The chemical problem at this site is that its hydrophobic side chains are interspersed with lysine, arginine and glutamate, spread over helices and loops. A binder has to cover the greasy parts without burying a charge unpartnered. The target is a CoA binding domain-containing protein from Lipomyces, and the binder is a nanobody, numbered sequentially along its chain. All structures and binding effects here come from evaluating modelled interfaces, not from measurement.

Target sequence: MITVTHQSTCSEIQRRFCRSATDYPGFSFHFSITCLQYSKISIMSIEPLRQFFSARAYAVVGASPDPTKYGNKVLKWYIDHKLPATGINPREVVIYGVQSLPSVSALLNESGAEHISVSVITPPRVSKMLLKEINELGDKVKGVWFQPGSFDDATLDAARDGLNVIAGGRCVLVEGENGLRAVANL

Starting nanobody: QVQLQESGGGLVQSGGSLRLSCAASRNISSLDIMGWYRQAPGNQRELVASISNGGYISYVDSVKGRFTISRDIAENTVYLQMNSLNPEDTAVYYCKGYYFTDGDMDSYWGKGTQVTVSS

Co-folded model of the target and the binder:
């Protein structure tokens, strides 16, 4: 079998495969160019995750001590993958043995990390208010990942230019491990 | 509750192709993410591919260029086209759906379908 992988092997399989790329949702295709367009979209999609997971600390805004809640499951995911994550909650609670903090800024200060990434599981209005703090932190934030249900157009419009925003119905529980692999963290 | 039913598994020779289907009991456009997972004997269940309601697609590296996830809203079905199969693709394949509401998450597994790739 001729193997088409990335560039050399990929071109042969991609030529045969891409003649039928009409199965790819969300793409506008001509037969001859669909495989290249698909590859570009895949590359663009992984770079935001690579930047997100390059951080030295992680904030989970909307974390909950209640294990039935989405915010609890997200924080558990970070803990299970040995990432230094802290729940952001206005109340002083302990979640999976980690003391919560009242803000992303407090976590930056207490962790001593130069860069942080933020997972958000709050209603869209709360997420929009959070962006005021995030915007002021500038390049200290490597990425903001709005989990499904935590954003609307007004929320996303409030993000400053150049902020690495992950949204569009993307979930850390689904894609997080691929993101960790993309960091090439050996 | 959402019920998911996989079909299309079977025995195939190395280099062959299979198409898996996952039929949903409710409108799949109401599920925020649909994914295919697989579990080989003695291994953990792993993500193979996912598709979001907005059309964002993700693949694990080992299947990129060989597998294609797609959906048909009208048929309430998610597909996994598997080409250039090799014995390392042998596993039980599971469909999984995710539904998110304000602060809550529900997820649903299918029953699984066996894929066996012979040398």
């Amino acid at each position: 079998m001729i193997t088409v992988t990335h560039q050399s092997t990929c071109s042969e399989i991609q030529r045969r495969f891409c003649r039928s790329a009409t199965d790819y949702p969300g793409f506008s295709f001509h037969f001859s160019i669909t495989c290249l367009q698909y590859s570009k979209i895949s590359i663009m999609s992984i770079e935001p995750l690579r930047q997100f997971f390059s951080a030295r600390a992680y904030a989970v805004v909307g974390a909950s001590p209640d294990p039935t809640k989405y915010g609890n499951k997200v924080l558990k995911w970070y803990i299970d993958h040995k990432l230094p994550a802290t729940g952001i909650n206005p109340r002083e609670v302990v979640i999976y043995g980690v003391q919560s903090l009242p803000s992303v800024s407090a976590l930056l200060n207490e962790s001593g990390a130069e860069h942080i990434s933020v997972s958000v599981i709050t209603p869209p209005r709360v997420s929009k208010m959070l962006l005021k703090e995030i915007n002021e932190l500038g390049d200290k934030v490597k990425g903001v990942w709005f989990q499904p249900g935590s954003f609307d157009d007004a929320t996303l419009d409030a993000a400053r230019d150049g902020l690495n925003v992950i949204a569009g119905g993307r979930c850390v529980l689904v894609e997080g491990e691929n993101g960790l692999r993309a960091v090439a963290n050996l | 509750q959402v019920q998911l039913q996989e079909s299309g598994g079977g025995l195939v020779q190395s280099g062959g192709s299979l198409r898996l289907s996952c039929a949903a009991s409710r409108n799949i456009s109401s599920l925020d993410i649909m994914g295919w997972y697989r579990q080989a004997p003695g291994n953990q269940r792993e993500l193979v591919a996912s598709i979001s309601n907005g059309g964002y697609i993700s693949y694990v590296d080992s299947v990129k260029g060989r597998f294609t996830i797609s959906r048909d809203i009208a048929e309430n079905t998610v597909y996994l086209q598997m080409n250039s199969l090799n014995p390392e693709d042998t596993a039980v394949y599971y469909c999984k759906g995710y539904y998110f509401t304000d602060g809550d998450m529900d997820s649903y597994w299918g029953k699984g379908t066996q894929v066996t790739v012979s040398s």

At the start, the binder's Ile33, Leu47 and Tyr98 surround target Val174, its CDR2 lies along target Arg170 and Glu175, and its CDR3 reaches target Tyr70. Each variant is made from the baseline, meaning the best design so far, and compared with it.

After Ser50Thr in CDR2 and Phe100Tyr in CDR3, the binder is predicted to lose much of its affinity. Ser50 grazes target Val174, and Phe100 rests against target Tyr70, Pro148 and Cys171. The variant has no reliable pose, so neither the added methyl nor the added hydroxyl can be singled out.

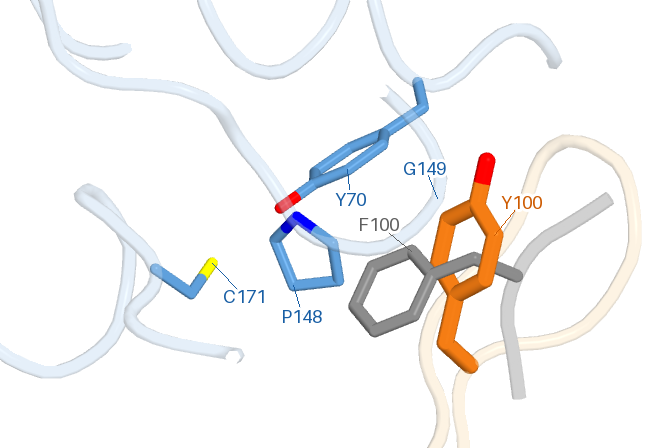
Phe100Tyr beside target Tyr70, Pro148 and Cys171, with the old side chain gray, the new one orange and target residues blue. Dashes in these pictures mark polar contacts in a single prediction; the text counts only contacts that most of the models share.

Introducing Ser52Gln and Tyr56His in CDR2, with Asp102Gly and Met105Glu in CDR3, sharply lowers predicted binding. In the baseline, Tyr56 hydrogen-bonds to target Arg170 and Met105 lies against target Tyr70 and Leu173, while Ser52 and Asp102 make little or no contact. No convincing pose emerges. A carboxylate facing hydrophobic partners is one plausible cause.

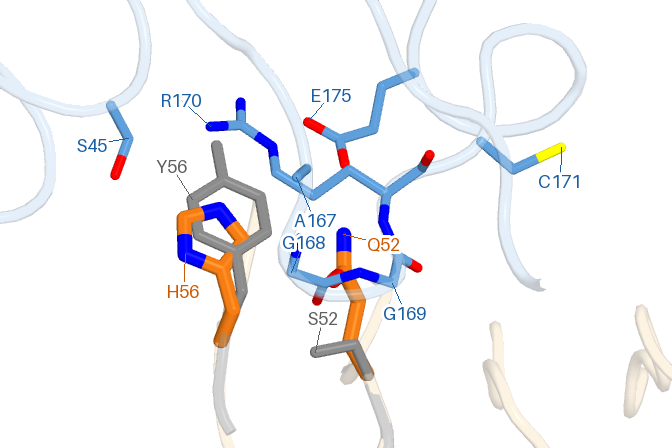
Tyr56His and Ser52Gln laid onto the earlier pose, near target Gly169, Arg170 and Glu175.

With Asp104Asn in CDR3, binding rises, per the model, and this becomes the baseline. Asp104 forms a salt bridge with target Lys69, whereas Asn104 only brushes target Thr68, Lys69 and Tyr70 in a shifted pose. The contacts don't explain the gain, though an exposed salt bridge often barely repays its desolvation cost.

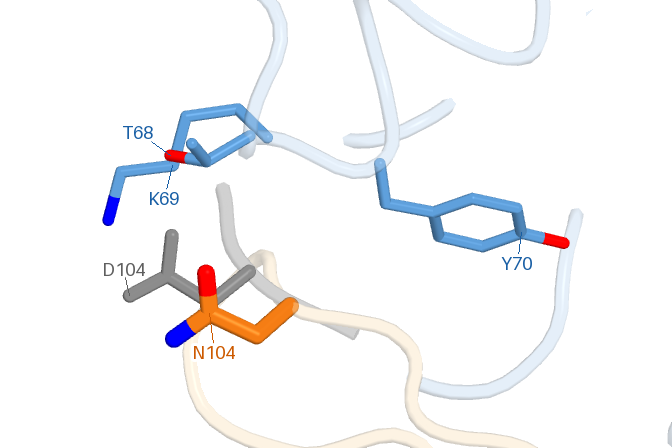
Asp104Asn near target Thr68, Lys69 and Tyr70.

Next come Ser50Asn and Gly54Leu in CDR2, with Phe100Tyr and Met105Leu in CDR3. Predicted affinity is much worse, and the pose is uncertain. Gly54 has no regular partner and Ser50 hardly any, but Phe100 and Met105 both pack on target Tyr70, so reshaping them together may disturb that fit.

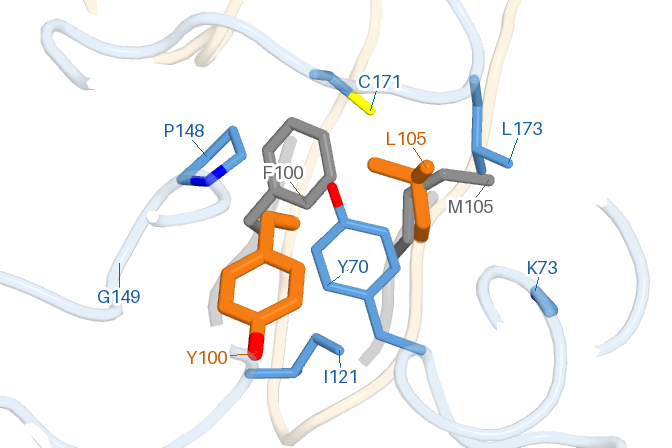
Phe100Tyr and Met105Leu among target Tyr70, Pro148, Cys171 and Leu173.

After Gly55Asn in CDR2, expected affinity is on par with the baseline. Neither residue keeps in touch with the target, and the glycine stays.

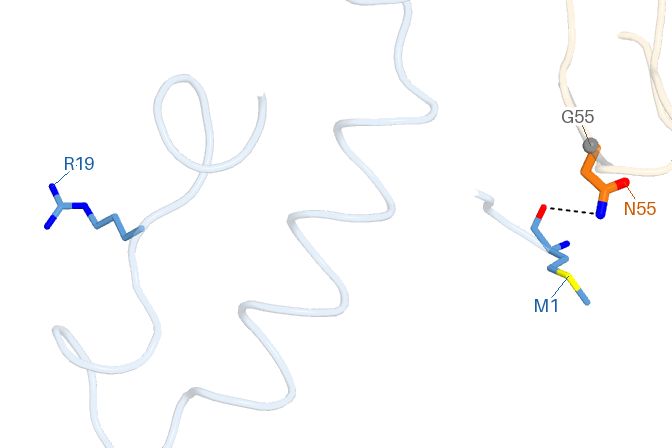
Gly55Asn with target Met1 and Arg19.

Introducing Ile33Leu in CDR1 and Gly103Glu in CDR3 cuts predicted binding heavily. Ile33 packs on target Val174, and Gly103 makes a main-chain hydrogen bond with the backbone of target Tyr70. The variant cannot be placed with confidence, and either the altered branching or the new charge could be responsible.

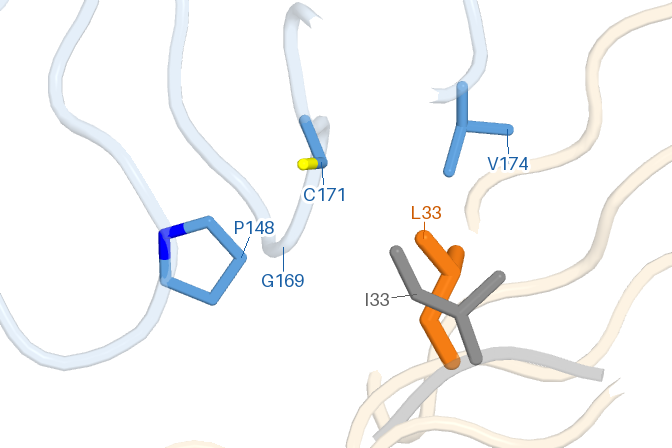
Ile33Leu near target Cys171 and Val174.

With Ile57Asn in CDR2, modelled binding holds steady, so the change is not kept. Ile57 has no lasting contact, while Asn57 meets target Gln7 as the pose shifts. The binder's Ser58 gains a hydrogen bond to target Glu175 and its Tyr59 loses one to target Asn178, apparently an even trade.

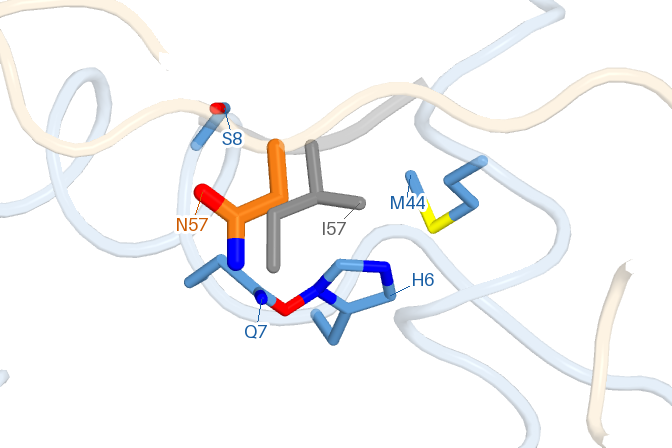
Ile57Asn near target Gln7 and Met44.

Take Ser52Ala and Gly54Ala in CDR2, with Gly103Thr and Met105Gln in CDR3. Computed affinity falls a long way, and the binder docks differently. Ala54 gains a backbone hydrogen bond to target Lys40, but Ala52 and Gln105 have no stable partner, and Thr103 merely skims target Thr68. Both positions 103 and 105 let go of target Tyr70, which probably outweighs the new bond.

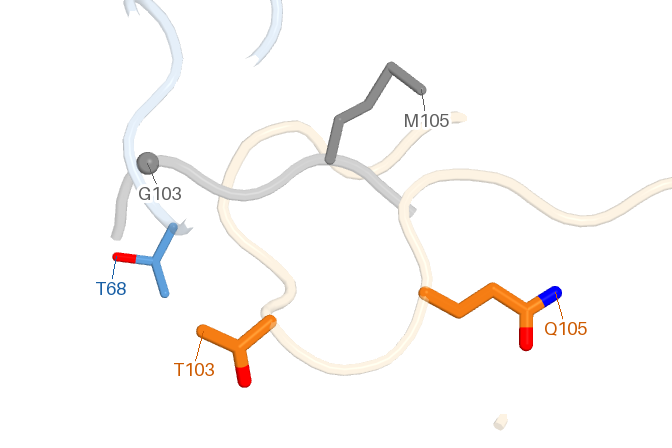
Met105Gln and Gly103Thr with target Thr68, the old binder laid onto the new pose.

After Asp32Gln in CDR1, predicted affinity is about the same, and the baseline stands. Neither side chain engages the target. The pose shifts and the binder's Met105 leaves target Leu173, so that contact seems dispensable by itself.

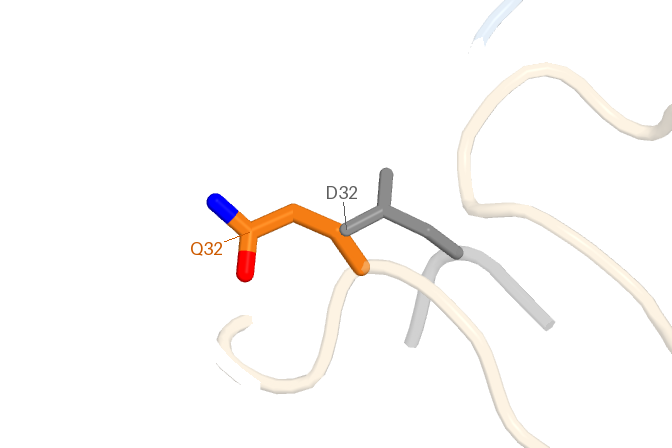
Asp32Gln, with no target residue close enough to draw.

Introducing Ser52Thr in CDR2 and Gly103Met in CDR3 raises predicted binding, and both are carried forward. Thr52 adds a light touch on target Arg170 to serine's faint contacts with target Gly168 and Gly169. Met103 keeps the backbone bond to target Tyr70 and lays its side chain across target Ile121, Thr122 and Pro123. Covering that largely nonpolar patch is the likelier source of the gain, though neither change is tested alone.

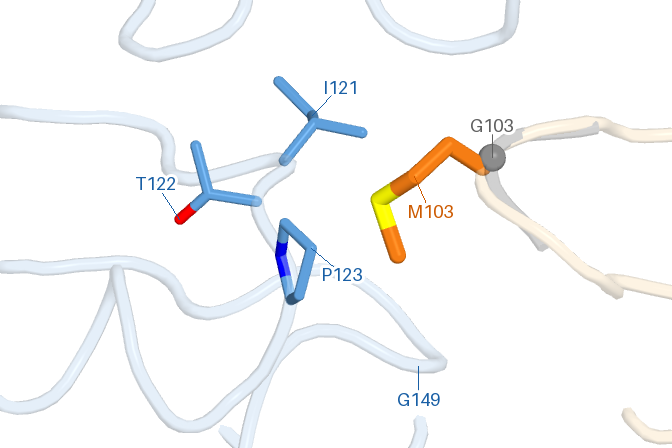
Gly103Met against target Ile121, Thr122, Pro123 and Gly149.

With Ser50Val in CDR2 and Tyr98Met, Phe100Leu and Met105Phe in CDR3, modelled binding drops steeply and no dependable pose remains. The three original CDR3 residues cover target Val174, Tyr70, Pro148 and Leu173 between them. All the replacements are hydrophobic, which suggests that shape matters here as well as greasiness.

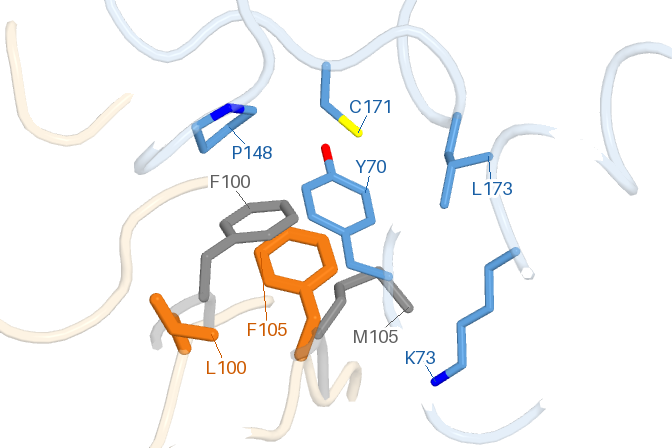
Met105Phe and Phe100Leu laid onto the earlier pose, near target Tyr70, Pro148 and Leu173.

Now consider Ser50Gly, Tyr56Trp and Ser58Arg in CDR2, with Tyr98Asp in CDR3. Predicted affinity is far worse, with no settled pose. Tryptophan lacks the hydroxyl of Tyr56, which bonds to target Arg170, and arginine is much bulkier than Ser58, which sits against target Glu175. Aspartate also replaces a ring beside nonpolar target Val174. Any of these could hurt.

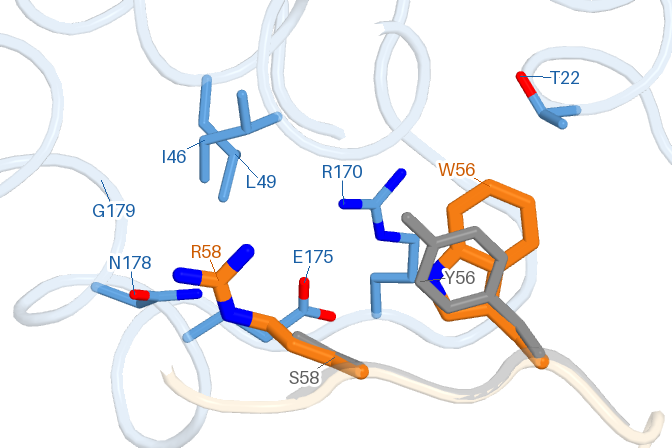
Tyr56Trp and Ser58Arg laid onto the earlier pose, near target Arg170, Glu175 and Asn178.

After Phe100Tyr alone in CDR3, the binder shows a clear loss in predicted affinity. The ring still meets target Tyr70, Pro148 and Cys171, but the pose shifts and the binder's Met105 slips off target Leu173. That slip is tolerated with Asp32Gln, so the better inference is that a hydroxyl fits poorly among these mostly nonpolar neighbours.

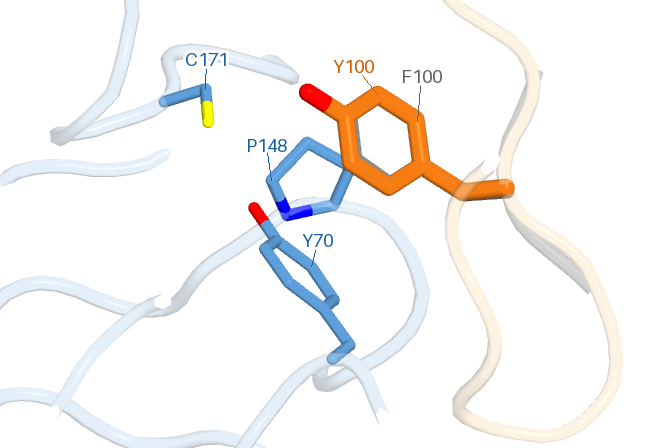
Phe100Tyr against target Tyr70, Pro148 and Cys171.

Introducing Met34Val in CDR1, Ile57Leu in CDR2, and Tyr98Phe and Thr101Lys in CDR3 improves predicted binding, and all four join the baseline. Phe98 packs on target Val174 as tyrosine does, and Leu57 newly grazes target Ile43 and Met44. Positions 34 and 101 stay clear of the target. A slightly more hydrophobic interface may help, but the credit cannot be divided.

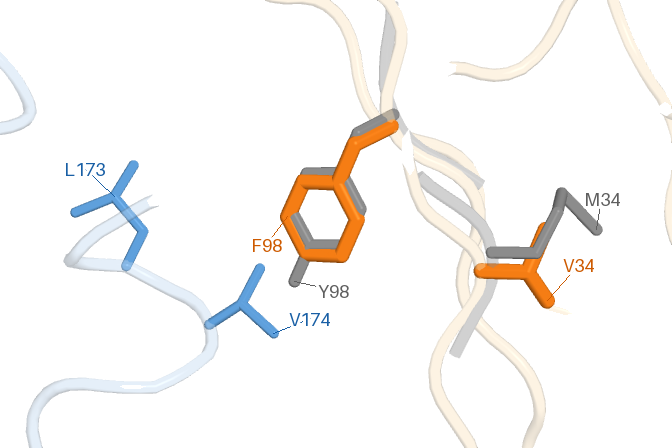
Tyr98Phe and Met34Val with target Leu173 and Val174.

With Ile33Met in CDR1, Tyr56Phe in CDR2, and Phe98Met and Phe100Leu in CDR3, binding falls sharply, per the model. Both methionines still reach target Val174, but Leu100 loses target Cys171. In this baseline Tyr56 hydrogen-bonds to target Arg170 and the backbone of target Ile43, whereas Phe56 keeps only the packing on Arg170. The missing hydroxyl is a reasonable suspect, though it is not isolated.

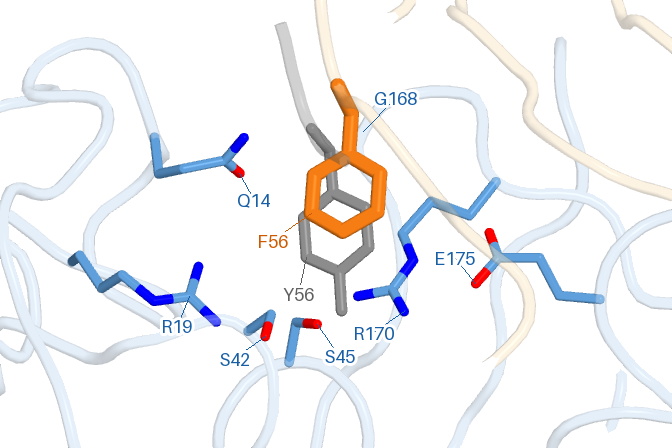
Tyr56Phe near target Ser42, Ser45, Arg170 and Glu175.

Next is Phe100Ser in CDR3. Predicted affinity is plainly worse. Serine gives up the ring's packing and only brushes target Pro148 and Gly149, and the binder's Met105 loses target Leu173. The binder's Asp32, Ile33 and Thr52 pick up packing on target Pro148, Cys171 and Arg170, respectively, without making up the difference. Together with the tyrosine result, this suggests the position needs a large, wholly nonpolar side chain.

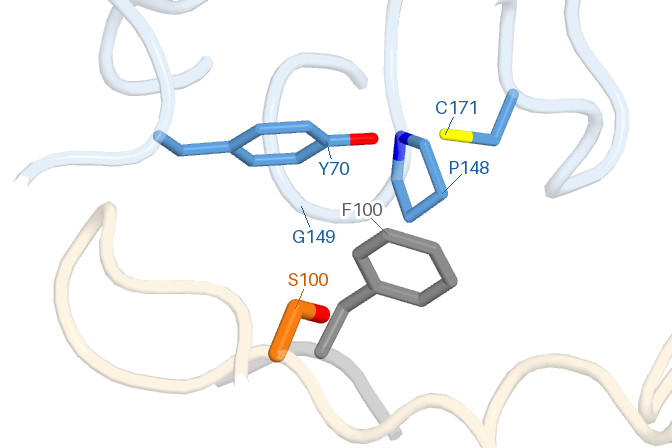
Phe100Ser near target Tyr70, Pro148, Gly149 and Cys171.

After Ser50Arg in CDR2, the binder is expected to bind far more weakly. Serine just touches target Val174 and Glu175. Arginine packs on the first and forms a salt bridge with the second, but brings its positive charge close to target Arg170. The binder's Tyr56 loses its bond to Arg170, Ser58 its packing on Glu175, and Tyr59 its bond to target Asn178. Repulsion and crowding probably cost more than the salt bridge earns.

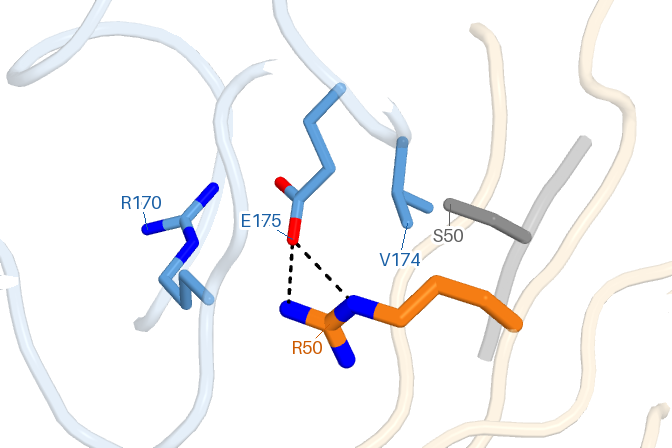
Ser50Arg among target Arg170, Val174 and Glu175.

Introducing Ser30Ile in CDR1 and Tyr99Arg in CDR3 leaves predicted binding intact. Neither position holds a contact with the target before or after, and the changes are not kept.

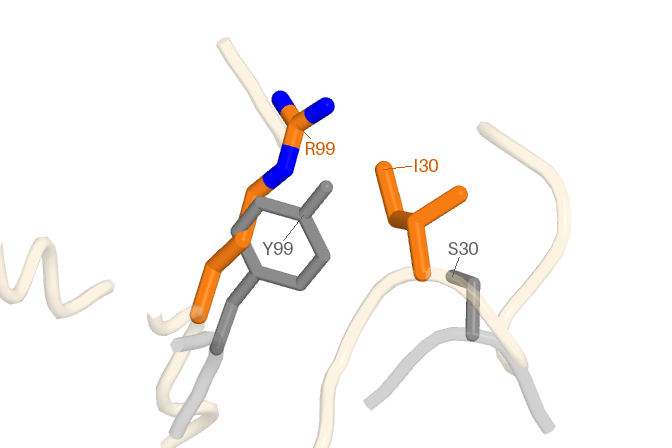
Ser30Ile and Tyr99Arg, with no target residue close enough to draw.

The best design overall carries Met34Val, Ser52Thr, Ile57Leu, Tyr98Phe, Thr101Lys, Gly103Met and Asp104Asn. It is predicted to bind far better than the start, with a confidently modelled interface.

Final nanobody: QVQLQESGGGLVQSGGSLRLSCAASRNISSLDIVGWYRQAPGNQRELVASITNGGYLSYVDSVKGRFTISRDIAENTVYLQMNSLNPEDTAVYYCKGFYFKDMNMDSYWGKGTQVTVSS

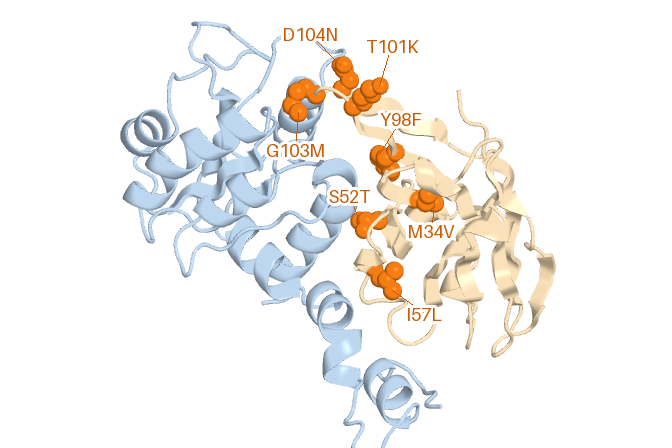
The whole final complex, with the target pale blue, the binder pale orange and side chains that differ from the start as orange spheres.

For this target, the predictions favor well-fitted hydrophobic packing with a few hydrogen bonds. The binder's Ile33, Leu47 and Phe98 gather around target Val174. Position 100 prefers phenylalanine against target Tyr70, Pro148 and Cys171, with both tyrosine and serine worse on their own. Met103 and Met105 hold target Tyr70, the former also covering target Ile121 to Pro123. In CDR2, Tyr56 supplies a ring and a hydroxyl for target Arg170 and Ile43, with small serines at 50 and 58 near target Glu175. Apart from position 100, most of these preferences rest on contacts and combined changes, so they are less certain.

The predictions argue against arginine at binder position 50 and, more tentatively, against acidic side chains at 98, 103 and 105 or reshaping several packing residues at once. Binder positions 30, 32, 55 and 99 tolerate the changes tried. Salt bridges are not worth chasing for their own sake here: neutral asparagine beats aspartate at binder position 104, and the bridge to target Glu175 comes with a large predicted loss.